A methionine at the very start of the target chain marked this site, leading into a strand that offered a binder both backbone hydrogen bonds and hydrophobic side chains. The target was a MobA/VirD2-like nuclease domain-containing protein from Pseudomonadota. All structures and effects on binding described here were computed, not measured.

Target sequence: MIIIASQRGGAAKLAAHLLNDRDNDHVELHEVSGFLSDTLDGALQEARAQSMGTRCDQYLFSVSLNPPETEKVDISVFEQAISRIEERMHLQDQPRVIVFHEKEGRRHAHCVWSRIDTKAMKAVNLPV

Starting design, a 71-residue minibinder: MSKKAKAMIKILKEILEEFPDELGSDEDFSKKEKEKYYEKAKKEYEKDPDMKLMVVVGPTDEYTIYGNSFQ

Here is the predicted structure of the unmutated complex.
Amino acid sequence: MIIIASQRGGAAKLAAHLLNDRDNDHVELHEVSGFLSDTLDGALQEARAQSMGTRCDQYLFSVSLNPPETEKVDISVFEQAISRIEERMHLQDQPRVIVFHEKEGRRHAHCVWSRIDTKAMKAVNLPV
Amino acid sequence: MSKKAKAMIKILKEILEEFPDELGSDEDFSKKEKEKYYEKAKKEYEKDPDMKLMVVVGPTDEYTIYGNSFQ
């Protein structure tokens, strides 16, 4: 699997990108968790709004999980990998969205966390 | 390379090592397929001013780090 990970802003652009089905056979909003909104755009805009009470400009942590073209990876395997990334990145208490893209029976996963700890009103930092 | 980028790469490589059979191994990727993902990540980074830090982590020691010069 190739993992592409980023720390970023740009909620609206990312939401539009993740919902783009132009290059995929199927796009599935699999999970919206910890947000008041139940839409991808609404959830990521919520993270943006939360960031405005902080100095954090890069209020999202985004990953894509890209298996080899020869492999079909079950949803449960993607969920297990996302859970491990979440734990190691200290994001367990953070809101997240999960999107699946499928083309020709091959699945890629995308997960985006809010980096804003709304109780502390500061960014969650990676362990060093 | 920044401490944050090094930590991300280390963590993601360790996670890939936990799932060697389920997530695919290095030999399951063609050279062309690996190049496709590196080129995709580079294009996404270059096109997107909101992307401040990006890493690309594969099943071997192959990885790329990007940083935004506008920080």

The binder's first strand paired with the target strand at Ile3, Ala5 and Gln7. Its first helix lay across that target strand and the target helix bearing Arg84, Ile85, Arg88 and Met89, while its second helix met target Ile2, Ile4 and Glu69. Each candidate was built from, and compared with, the best design so far, called the working design.

The first candidate, E14D with E18L, was predicted to be neutral and was not kept. On the binder's first helix, the shorter Asp14 preserved the salt bridge to target Arg88. Leu18 gave up the bridge to target Arg84 but rested against that residue, which may have compensated.

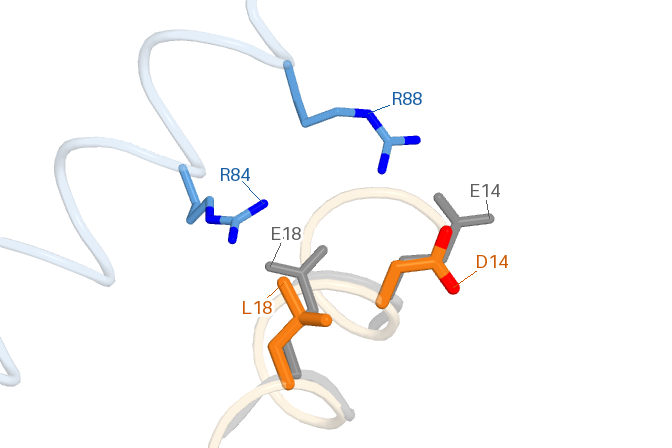
E18L and E14D beside target Arg84 and Arg88, with old side chains in gray, new ones in orange and target residues in blue. Each close-up shows one of several predicted models, with close polar atoms joined by dashes; the description keeps to bonds found in a majority of the models.

D48N with M51I was predicted to strengthen binding and became the working design. In the loop before the binder's strand, position 48 traded a salt bridge with target Arg8 for a hydrogen bond to target Lys13. Ile51 touched target Arg8, where methionine had also reached Ser6. Binder Glu44 took up a bridge to Arg8, and the backbone of binder Lys47 bonded to Lys13. This rearranged polar network may explain the gain, though neither swap was tested alone.

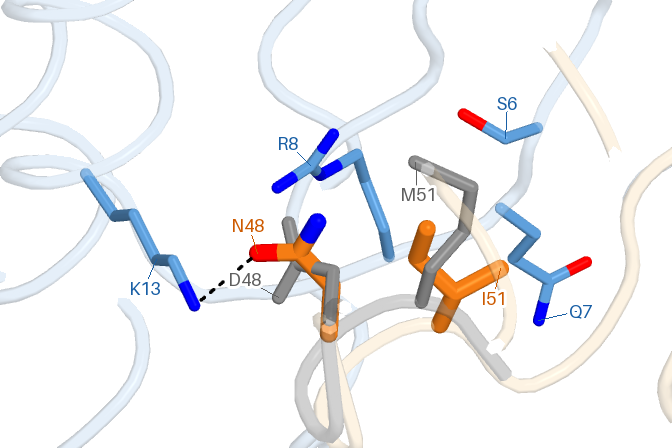
M51I and D48N with target Ser6, Gln7, Arg8 and Lys13.

L23F with P59M scored about level with the working design, which stayed in place. In the loop after the binder's first helix, Phe23 reached beyond target Met1 to Pro67, Val73, Val77, Phe78 and Ala81, but lost the backbone hydrogen bond to Met1, perhaps an even trade. Binder position 59 only grazed Met1 before and after.

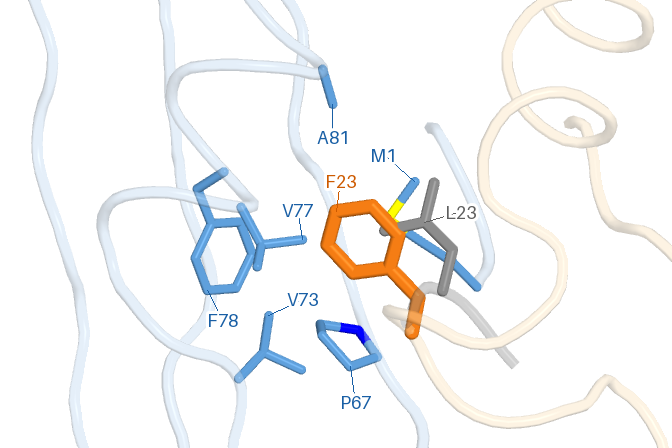
L23F among target Met1, Pro67, Val73, Val77, Phe78 and Ala81.

A7V and F19L together made little predicted difference and were set aside. On the binder's first helix, Val7 added target Pro127 to an existing contact with Val128. Just past that helix, Leu19 kept target Ala81 but fell short of Gln80 and Arg84, suggesting that the aromatic ring was dispensable.

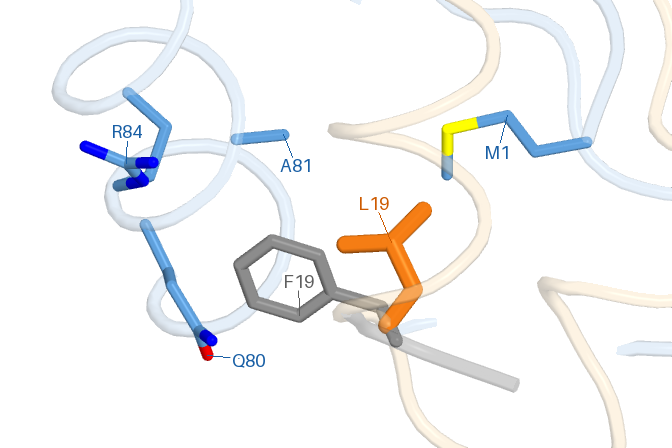
F19L near target Met1, Gln80, Ala81 and Arg84.

With K3R and L23Q, the candidate was about as likely to bind, by the model, and was not adopted. Binder Arg3 only brushed target Val128, which lysine had leaned against. Binder Gln23 lost leucine's packing with target Met1 while keeping the backbone hydrogen bond, which needs no hydrophobic side chain.

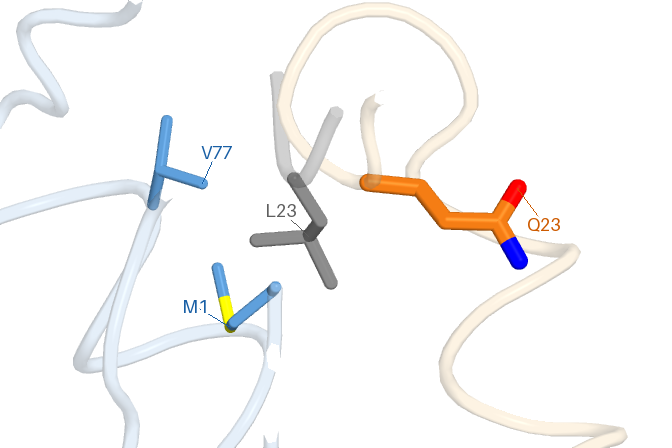
L23Q beside target Met1 and Val77.

N48G with D50P was predicted to be deleterious and was dropped. Binder Gly48 lost the bond to target Lys13, as did binder Lys47. Binder Pro50 kept the backbone bond to target Gly9 but no longer nestled against Gly9 and Gly10. Either swap could have loosened this loop's hold.

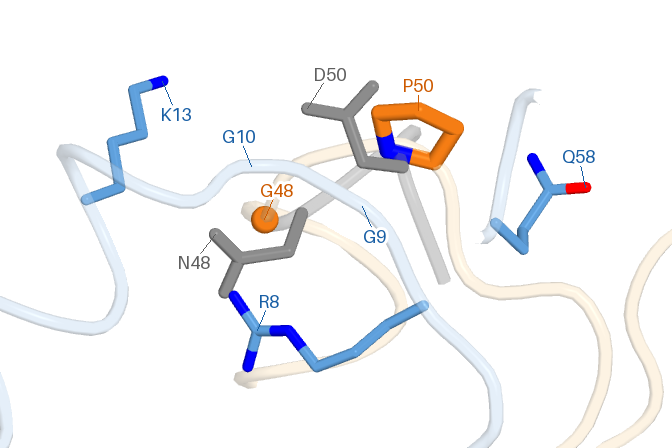
D50P and N48G with target Arg8, Gly9, Gly10, Lys13 and Gln58.

I11F with Y37H was predicted to weaken binding and was rejected. Binder Phe11 met target Arg88, Met89 and Pro127 as isoleucine had, but binder Met8 lost Met89, possibly through crowding. On the binder's second helix, the smaller His37 kept target Ile2 and Asn66 but missed His108.

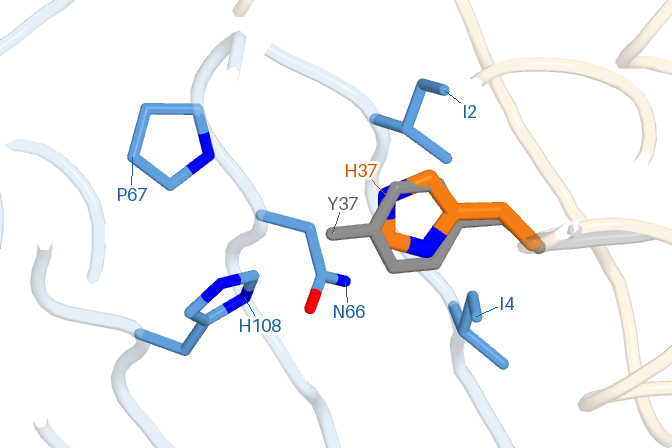
Y37H with target Ile2, Ile4, Asn66, Pro67 and His108.

E33D and K36Y, on the binder's second helix, were predicted to be neutral and were not carried forward. Asp33 lost glutamate's packing with target Pro68 and Glu69 and its bond to the Glu69 backbone, yet stayed near that negative charge. Tyr36 made no lasting contact where lysine had skimmed Glu69. This edge apparently contributed little.

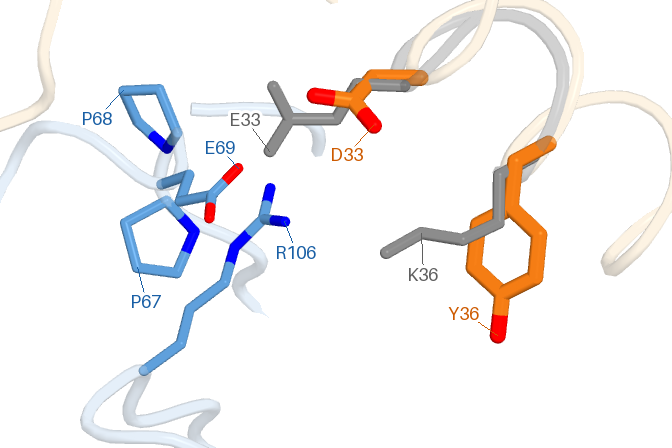
E33D and K36Y near target Pro67, Pro68, Glu69 and Arg106.

L16G with E44Y scored far below the working design and was discarded. The model could not place this candidate reliably, so its new contacts were unknown. Binder Leu16 had covered target Met1 and Ile3, and binder Glu44 had paired with target Arg8. Glycine removes hydrophobic bulk and tends to destabilize helices, while tyrosine removes the charge, so either could have contributed.

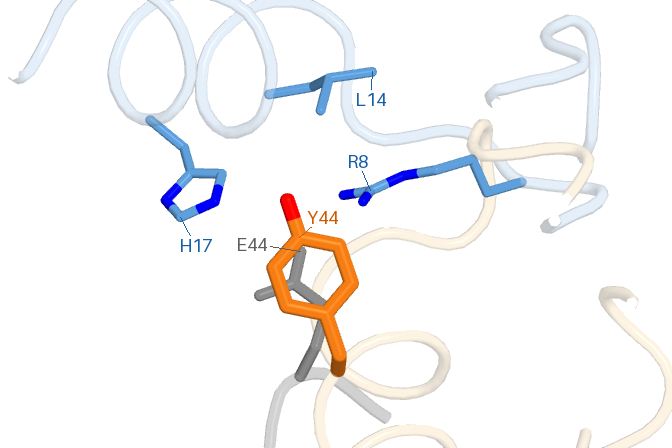
E44Y near target Arg8, Leu14 and His17, with the candidate laid onto the earlier design's pose.

E18A with F19K left predicted binding about the same, and the working design stood. Binder Ala18 lost the salt bridge to target Arg84, and Lys19 put a positive charge beside that arginine in place of a ring. Binder Glu22 formed a new bridge to Arg84, possibly offsetting both changes.

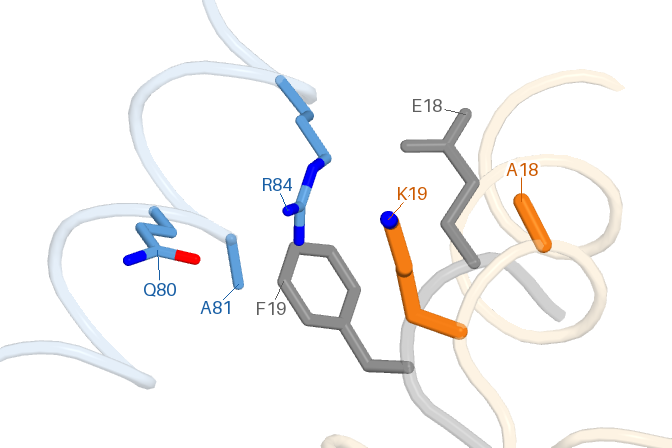
F19K and E18A beside target Gln80, Ala81 and Arg84.

G24M with K52T scored about even and was passed over. Binder position 24 remained at the fringe of target Met1. On the binder's strand, Thr52 kept the backbone bond to target Gln7 and the contact with Gln58, and added another hydrogen bond to Gln7 without evident benefit.

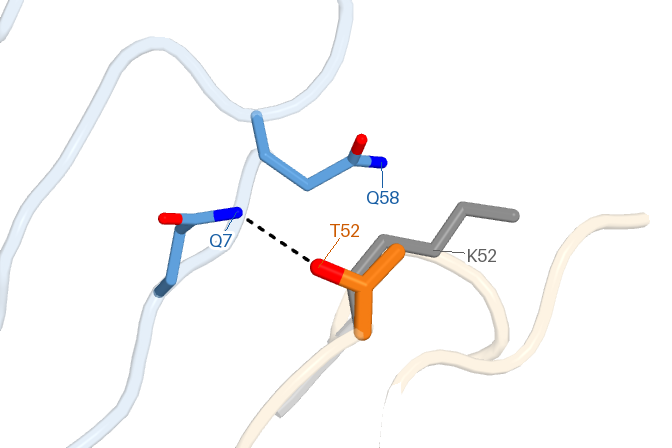
K52T with target Gln7 and Gln58.

L23H with N48I was far less likely to bind, by the model, and was abandoned. Binder His23 lost both the backbone bond and the packing with target Met1, Ile48 let go of target Lys13, and the binder shifted on the target. Releasing two loops together may have allowed that movement.

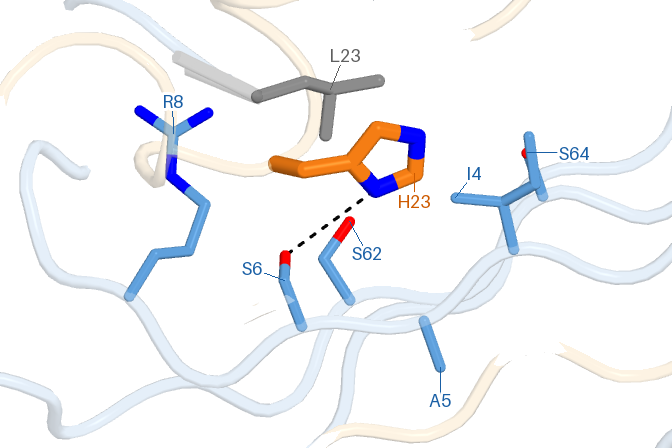
L23H with target Ile4, Ala5, Ser6, Arg8, Ser62 and Ser64, the old binder laid onto the new pose.

K34I with D50S scored below the working design and was not kept. Binder position 34 hardly reached target Ile2 in either form. Binder Ser50 gained a backbone hydrogen bond with target Gln58 but lost the bond to Gly9 and the fit against Gly9 and Gly10. Proline had lost that fit too, hinting that aspartate suited this glycine loop.

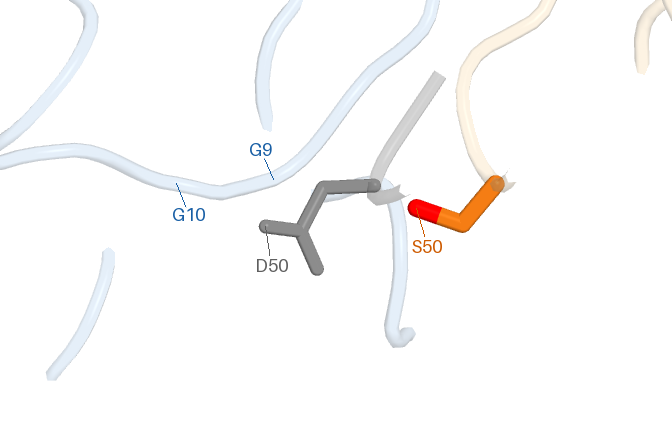
D50S beside target Gly9 and Gly10.

For F19N with M54I, the prediction was neutral, leaving the working design unchanged. Binder Asn19 gave up target Gln80 and Ala81 but hydrogen-bonded to Arg84, whose salt bridge passed from binder Glu18 to Glu22. Binder Ile54, a branched residue suited to strands, covered target Ile4 and Ser6 as methionine had.

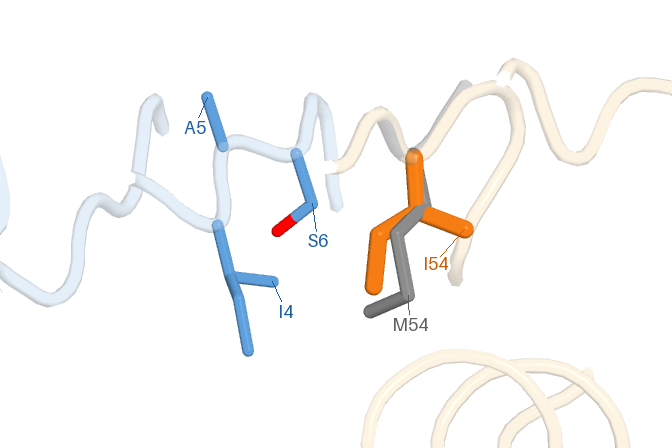
M54I against target Ile4, Ala5 and Ser6.

I15L with L16F was predicted to be strongly deleterious and was discarded. Binder Leu15 kept target Arg84 but slid from Ile85 and Arg88 toward Ala81, and Phe16 kept target Met1 but lost Ile3. Binder Ile11 also parted from target Met89 and Pro127. Both swaps were hydrophobic, so shape probably mattered along this helix face.

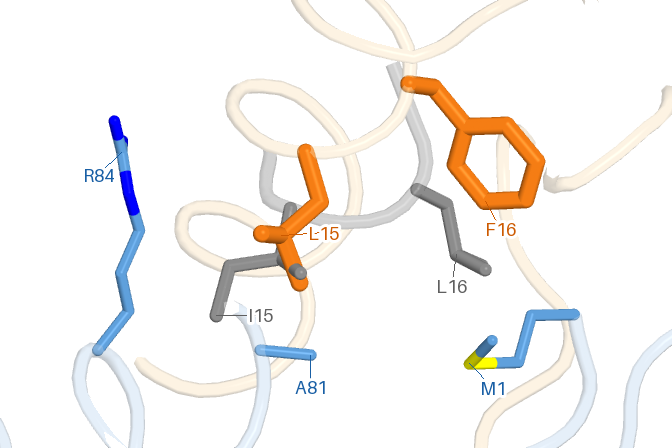
I15L and L16F with target Met1, Ala81 and Arg84, the old binder laid onto the new pose.

L12F with L53N was predicted to be beneficial and became the working design. Binder Phe12 kept target Ile3 and Ile85 and extended to Ala5 and Met89. On the binder's strand, Asn53 replaced a backbone pairing with hydrogen bonds to both the backbone and side chain of target Gln7. The binder's tail also engaged, Phe70 with target Leu126 and Gln71 with target Gln7, while binder Lys47 and Asn48 left target Lys13. Fuller hydrophobic packing, the new polar bonds or both could explain the gain.

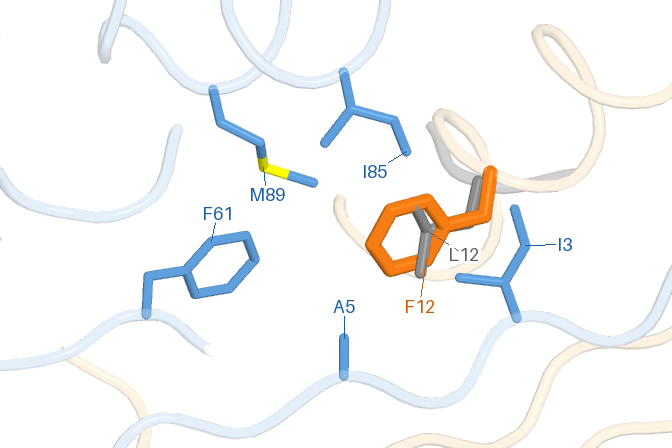
L12F among target Ile3, Ala5, Phe61, Ile85 and Met89.

M8I with N48D scored about the same as this new working design and was set aside. Binder Ile8 kept target Met89 and Leu126 but lost Phe61. The restored Asp48 bridged to target Arg8 and Lys13, where asparagine no longer held a stable contact, so loss and gain may have cancelled.

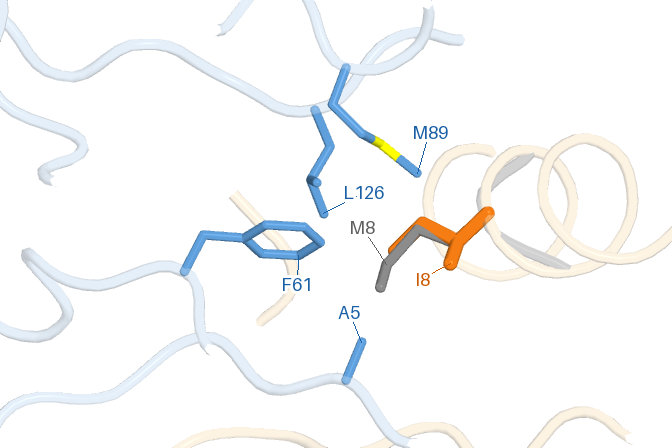
M8I with target Ala5, Phe61, Met89 and Leu126.

E14L with G24Q was predicted to weaken binding and was dropped. Binder Leu14 lost the salt bridge to target Arg88, while Gln24, like glycine, stayed peripheral. Binder Phe12 also lost target Met89, and binder Leu23 lost target Val77. Since aspartate had been tolerated at position 14, the missing charge was a plausible cause.

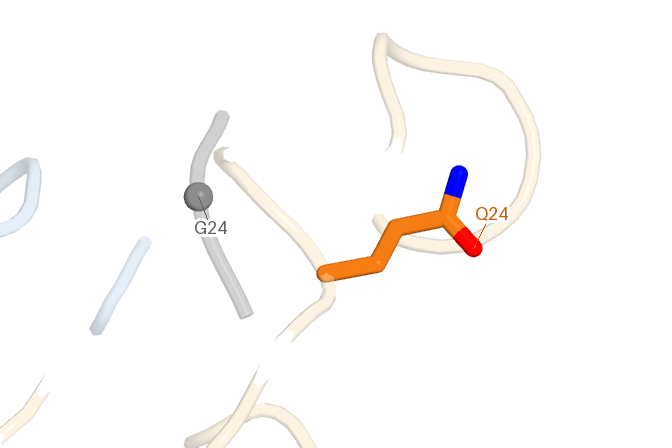
G24Q, with the old binder laid onto the new pose and no target residue close enough to draw.

The best design carried L12F, D48N, M51I and L53N. It scored far above the start, and its interface was predicted with confidence.

Final sequence: MSKKAKAMIKIFKEILEEFPDELGSDEDFSKKEKEKYYEKAKKEYEKNPDIKNMVVVGPTDEYTIYGNSFQ

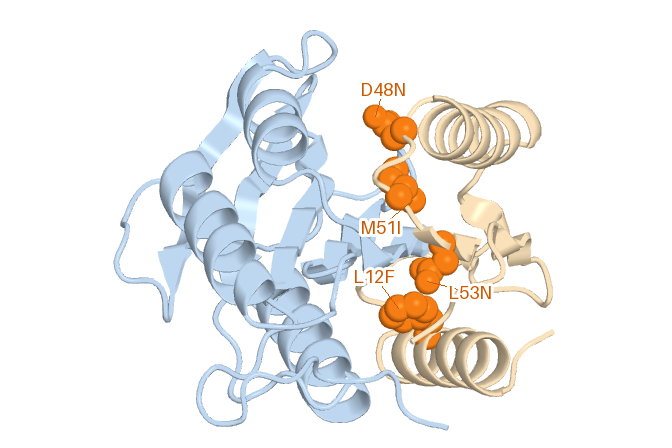
The final complex, with the target pale blue, the binder pale orange and side chains that differ from the start as orange spheres.

Overall, the predictions favored a binder strand paired along target Ile3 to Gln7, beside a closely fitted hydrophobic helix face made of binder Met8, Ile11, Phe12, Ile15 and Leu16. Around that core they favored an acid at binder position 14 for target Arg88, aspartate at 50 against the target's glycine loop, and asparagine at 53 for target Gln7, with binder Tyr37 and Ile51 retained. Binder positions 18, 19, 33, 36, 52 and 54 tolerated change, and position 48 accepted asparagine or aspartate.

Because the swaps came in pairs, each single-position preference remained an inference. With that caution, the predictions disfavored stripping or reshaping the side chains at binder positions 11, 15 and 16, removing the acid at 14 or 50, and releasing the loops at 23 and 48 together.